A nanobody against an SRPBCC family protein

The target is an SRPBCC family protein from the Bacteroidota/Chlorobiota group, or possibly one domain of it: MKLSFIINKPANIIFDYLTDMQKFVSVHPVITKINPIENNTYLVYETLKIGFIPISFTYPVTVESNRVEKTITIRATVMRLTNIEMNFIIKEDKAFCIVEETIHFQSPLPLQSIMESIFKKQHRLLFNNIELLP

The starting binder is a nanobody of 120 residues: QVQLQESGGGLVQPGGSLRLSCAASGFTVNDVFMSWVRQAPGEGREWVSSIIKFLGLKYYADSVKGRFTIARDNVKNTLYLLMDSLKSDDTAVYYCARGNGVGTEYVESWGQGTQVTVSS

The site comprises two helical stretches of the target, Y17 to V27 and K121 to L132, the loops that follow them, and strand residues T32, K33 and K49. The binder's CDR2 lies along target Q22 to I31 and also reaches the region of L132. CDR1 meets target V27 and N129, while CDR3 contacts P29, K49 and the second helical stretch. Residues are numbered sequentially along each chain, not by an antibody scheme.

All structures and effects here come from computation, not experiment. Each trial makes a replacement in the reference, the best design so far, and is compared with it.

The first trial is F54H in CDR2, where the phenylalanine rests against target Q22. The variant's predicted affinity is about the same, and the starting design remains the reference. The histidine contacts target V25 and hydrogen-bonds to the backbone of T32, apparently an even exchange for the old contact.

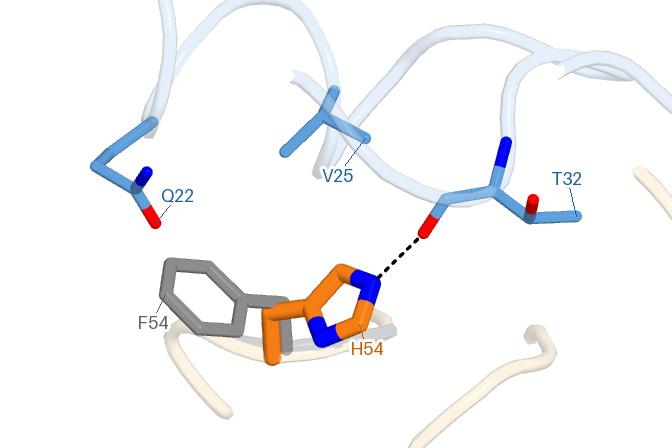
F54H with target Q22, V25 and T32, showing the old side chain in gray, the new one in orange and target residues in blue. Each close-up shows one of several predicted models, with close polar atoms joined by dashes; the text counts only contacts that most of the models share.

V102H changes a CDR3 valine that lies against target L132 and bonds through its backbone to N129. The replacement is predicted to reduce affinity and is dropped. The variant cannot be placed reliably on the target, so its contacts are unknown, but a polar ring may suit the neighboring leucine less well than valine does.

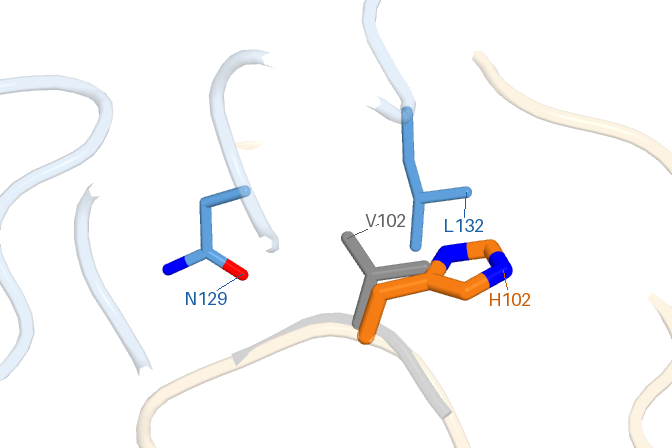
V102H beside target N129 and L132.

N100Q lengthens a CDR3 side chain that touches target P29. In this binder it boosts predicted binding, and the variant becomes the reference. The glutamine keeps P29, reaches target L125 and forms a hydrogen bond from its own backbone to N129, while binder Y106 gains contact with target K121. The extra methylene probably helps CDR3 settle along the helix.

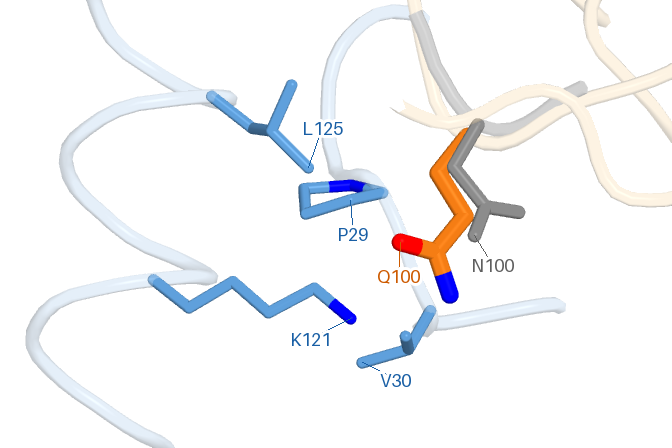
N100Q with target P29, V30, K121 and L125.

Y59F removes the hydroxyl from a CDR2 tyrosine that bonds to the backbone of target N129 and leans on L132, L133 and P134. The result is a loss of predicted affinity, so tyrosine stays. The ring keeps its neighbors, but the hydrogen bond is gone, which is the likeliest cause. Elsewhere, binder L55 gains target Q22 and binder I52 loses target S26.

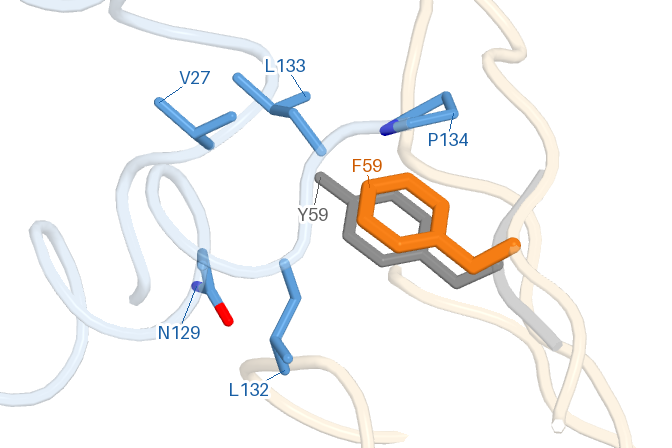
Y59F with target V27, N129, L132, L133 and P134.

F33L replaces the CDR1 ring that sits against target V27 and N129. It is computed to be affinity-reducing and is not kept. Leucine only grazes N129, and binder I52 loses its contact with target S26. The branched side chain seems unable to cover the surface that the flat ring does.

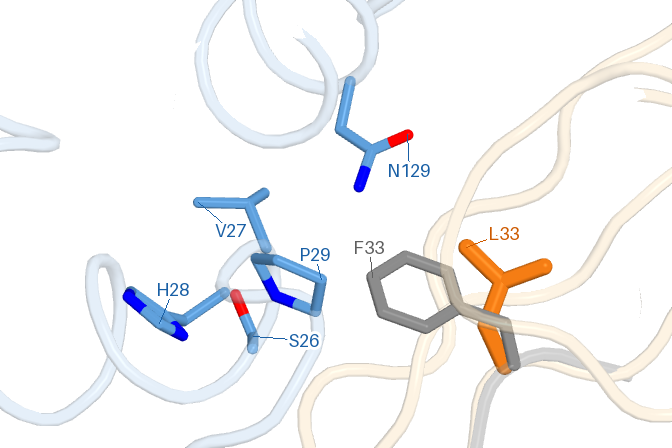
F33L with target S26, V27, H28, P29 and N129.

F54S shrinks a residue that, in the current reference, contacts target V25. Modelled binding weakens, and the reference stands. Serine finds no lasting partner on the target, which suggests that this position needs a side chain with more reach.

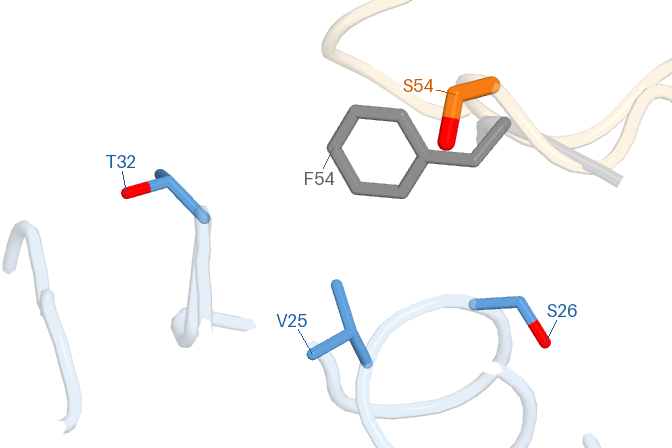
F54S near target V25, S26 and T32.

L55Q puts an amide in place of the CDR2 leucine that lies across target K23 and S26. The variant loses predicted affinity and is set aside. Glutamine retains only S26, and binder I52 parts from that same serine. Leucine is probably a better match for the nonpolar stem of the target lysine.

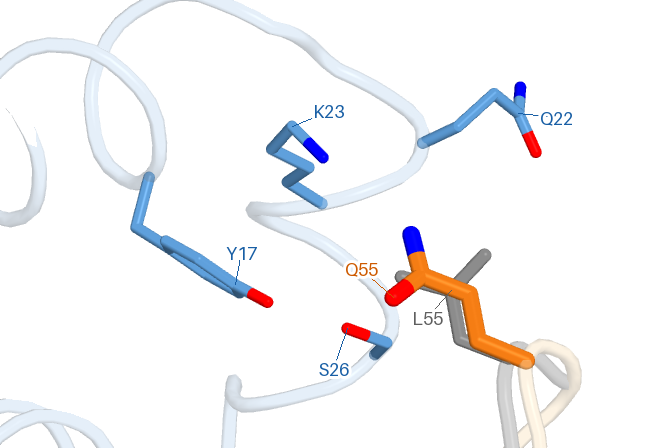
L55Q with target Y17, Q22, K23 and S26.

F33T puts a small polar residue where the ring meets target V27 and N129. It is predicted to be strongly affinity-reducing, and phenylalanine stays. No dependable model of the complex emerges. Threonine offers even less nonpolar surface than leucine, which may account for the larger loss.

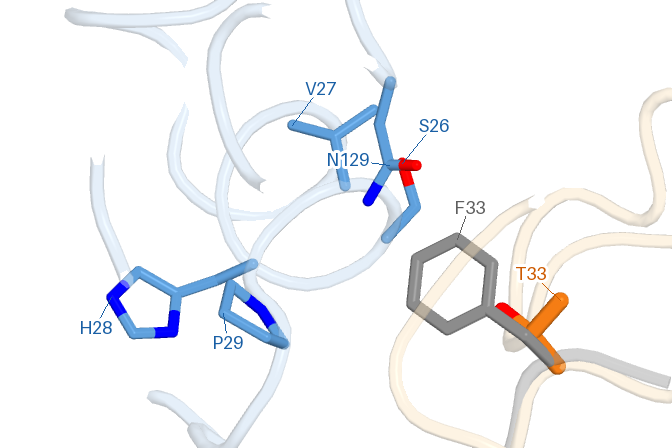
F33T with target S26 to P29 and N129.

V102N exchanges the valine, with its contact to target L132 and backbone bond to N129, for a polar residue of similar size. It reduces predicted binding and is not carried forward. Asparagine merely brushes both target residues, although binder F54 regains target Q22. Since the size changes little, valine's nonpolar character or branched shape seems to matter.

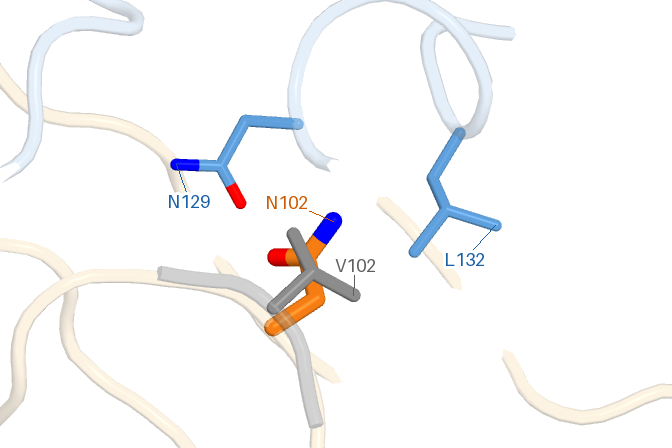
V102N beside target N129 and L132.

K53L changes a CDR2 lysine that rests on target S26 and hydrogen-bonds to the backbone of H28 and I31. The predicted loss of affinity is large, and lysine is retained. The variant's position on the target is uncertain. Leucine's side chain cannot donate hydrogen bonds to backbone carbonyls, so the replacement probably removes an anchor to this loop.

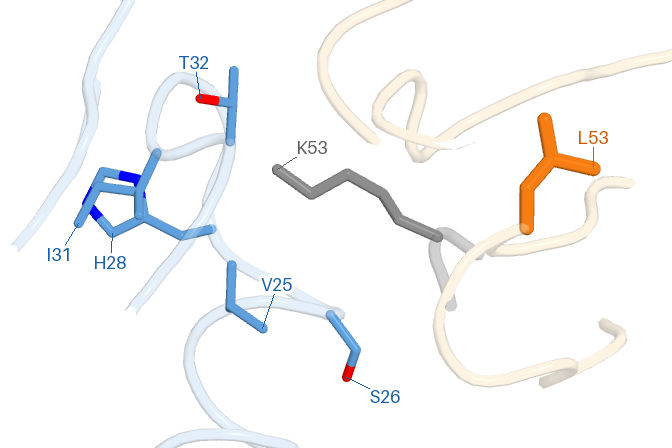
K53L laid onto the earlier design's pose, with target V25, S26, H28, I31 and T32.

L55Y brings an aromatic ring to the leucine's place against target K23 and S26. The replacement is modelled as affinity-reducing and is dropped. Tyrosine keeps K23 but loses S26, the reverse of glutamine. Leucine's advantage appears to be a shape that fits both at once.

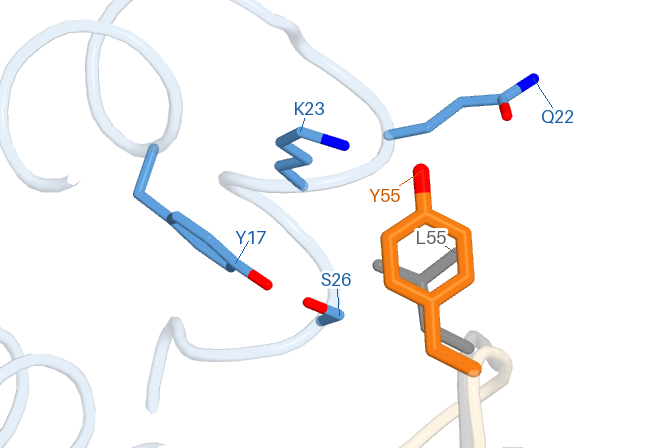
L55Y with target Y17, Q22, K23 and S26.

K58W alters a CDR2 lysine that makes only glancing contact with target P134. In this binder it sharply reduces predicted binding, so the reference is unchanged. The variant has no reliable placement, and the lysine's faint contact does not explain so large an effect.

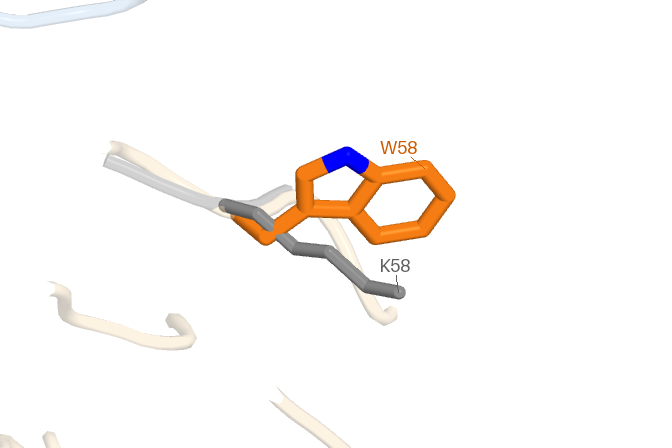
K58W, with no target residue close enough to be drawn.

F33Y adds a hydroxyl to the ring that contacts target V27 and N129. The variant shows a large loss of predicted affinity and is discarded. Its bound arrangement is unresolved, but the hydroxyl may lack room or a bonding partner. Together with leucine and threonine, this points to a need for both the shape and the nonpolar character of phenylalanine.

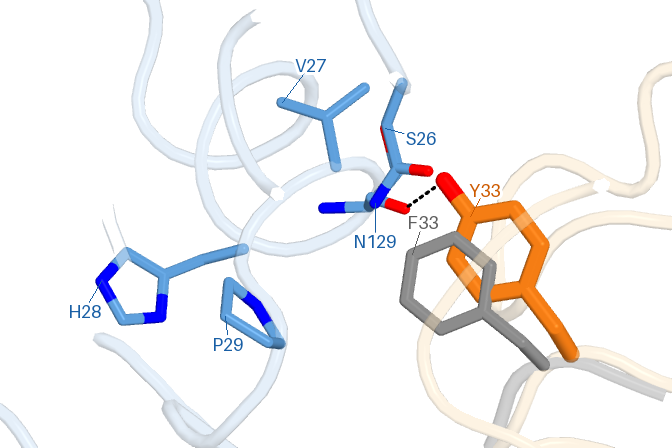
F33Y with target S26 to P29 and N129.

V102Q places a longer amide at the valine that touches target L132 and bonds to N129. It is expected to reduce affinity, and valine stays. Glutamine reaches L132, but the backbone hydrogen bond is missing. A compact, beta-branched residue may hold CDR3 in a shape that allows both interactions.

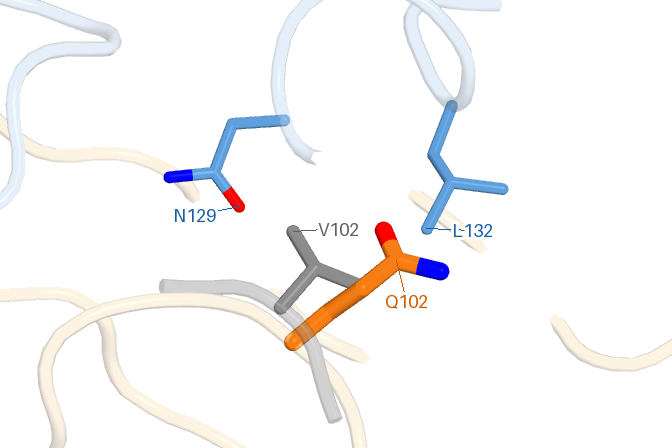
V102Q beside target N129 and L132.

I52T makes a smaller, more polar residue of the CDR2 isoleucine that touches target S26. It boosts computed binding and joins N100Q in the reference. Threonine keeps the contact, the backbones of binder K53 and L55 now hydrogen-bond to target S26, and binder F54 meets target Q22. The reduced bulk probably lets the loop approach closely enough for its main chain to engage the serine.

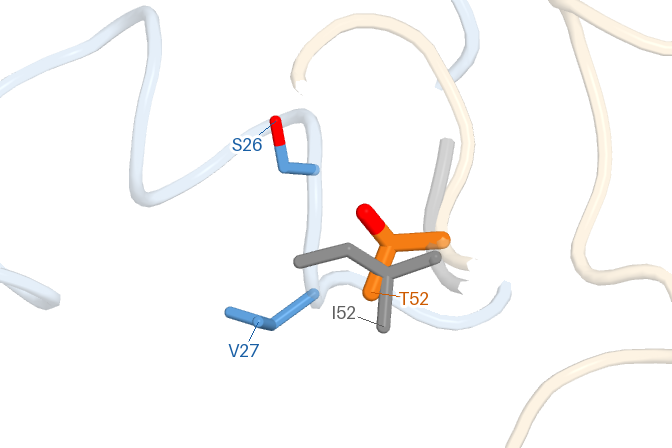
I52T with target S26 and V27.

F54H is now made in the reference carrying I52T/N100Q, where the phenylalanine lies against target Q22. The variant gains predicted affinity and becomes the reference. As in the first trial, histidine contacts target V25 and bonds to the backbone of T32, so its own contacts do not explain the different outcome. Possibly that bond is worth more once the loop is fastened to target S26, but the trials do not separate the influence of I52T from that of N100Q.

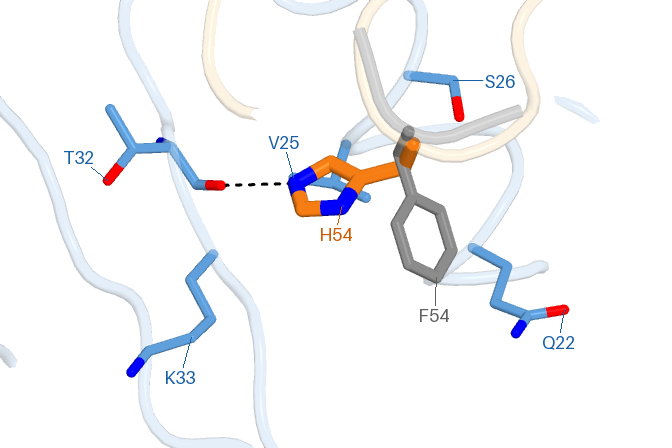
F54H with target Q22, V25, S26, T32 and K33.

The best design overall is I52T/F54H/N100Q, which has a confidently modelled interface and is predicted to bind far better than the start: QVQLQESGGGLVQPGGSLRLSCAASGFTVNDVFMSWVRQAPGEGREWVSSITKHLGLKYYADSVKGRFTIARDNVKNTLYLLMDSLKSDDTAVYYCARGQGVGTEYVESWGQGTQVTVSS

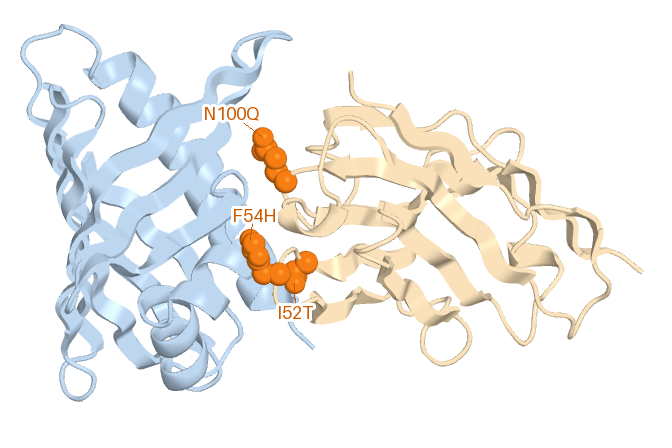
The whole final complex, with the target in pale blue, the binder in pale orange and the side chains of I52T/F54H/N100Q as orange spheres.

Against this target, the predictions favor a CDR2 that fits closely around target S26 and bonds to exposed target backbone. In the binder, that means a small threonine at 52, lysine at 53 to reach target H28 and I31, and leucine at 55 to span target Q22, K23 and S26. Histidine at 54, bonded to target T32, is favored when the other two replacements are present. Position 59 calls for tyrosine, with its hydroxyl on the backbone of target N129 and its ring on L132 and L133.

Outside CDR2, the predictions favor phenylalanine at binder position 33 against target V27 and N129, glutamine at 100 against target P29 and V30, and valine at 102 against target L132, the last two also bonding through their backbones to N129. Binder L57, Y106 and E108 add contacts, but their preferences are untested. The changes most to be avoided, by predicted binding, are threonine or tyrosine at 33, leucine at 53 and tryptophan at 58. Smaller but clear costs come with leucine at 33, serine at 54, glutamine or tyrosine at 55, phenylalanine at 59, and histidine or an amide at 102.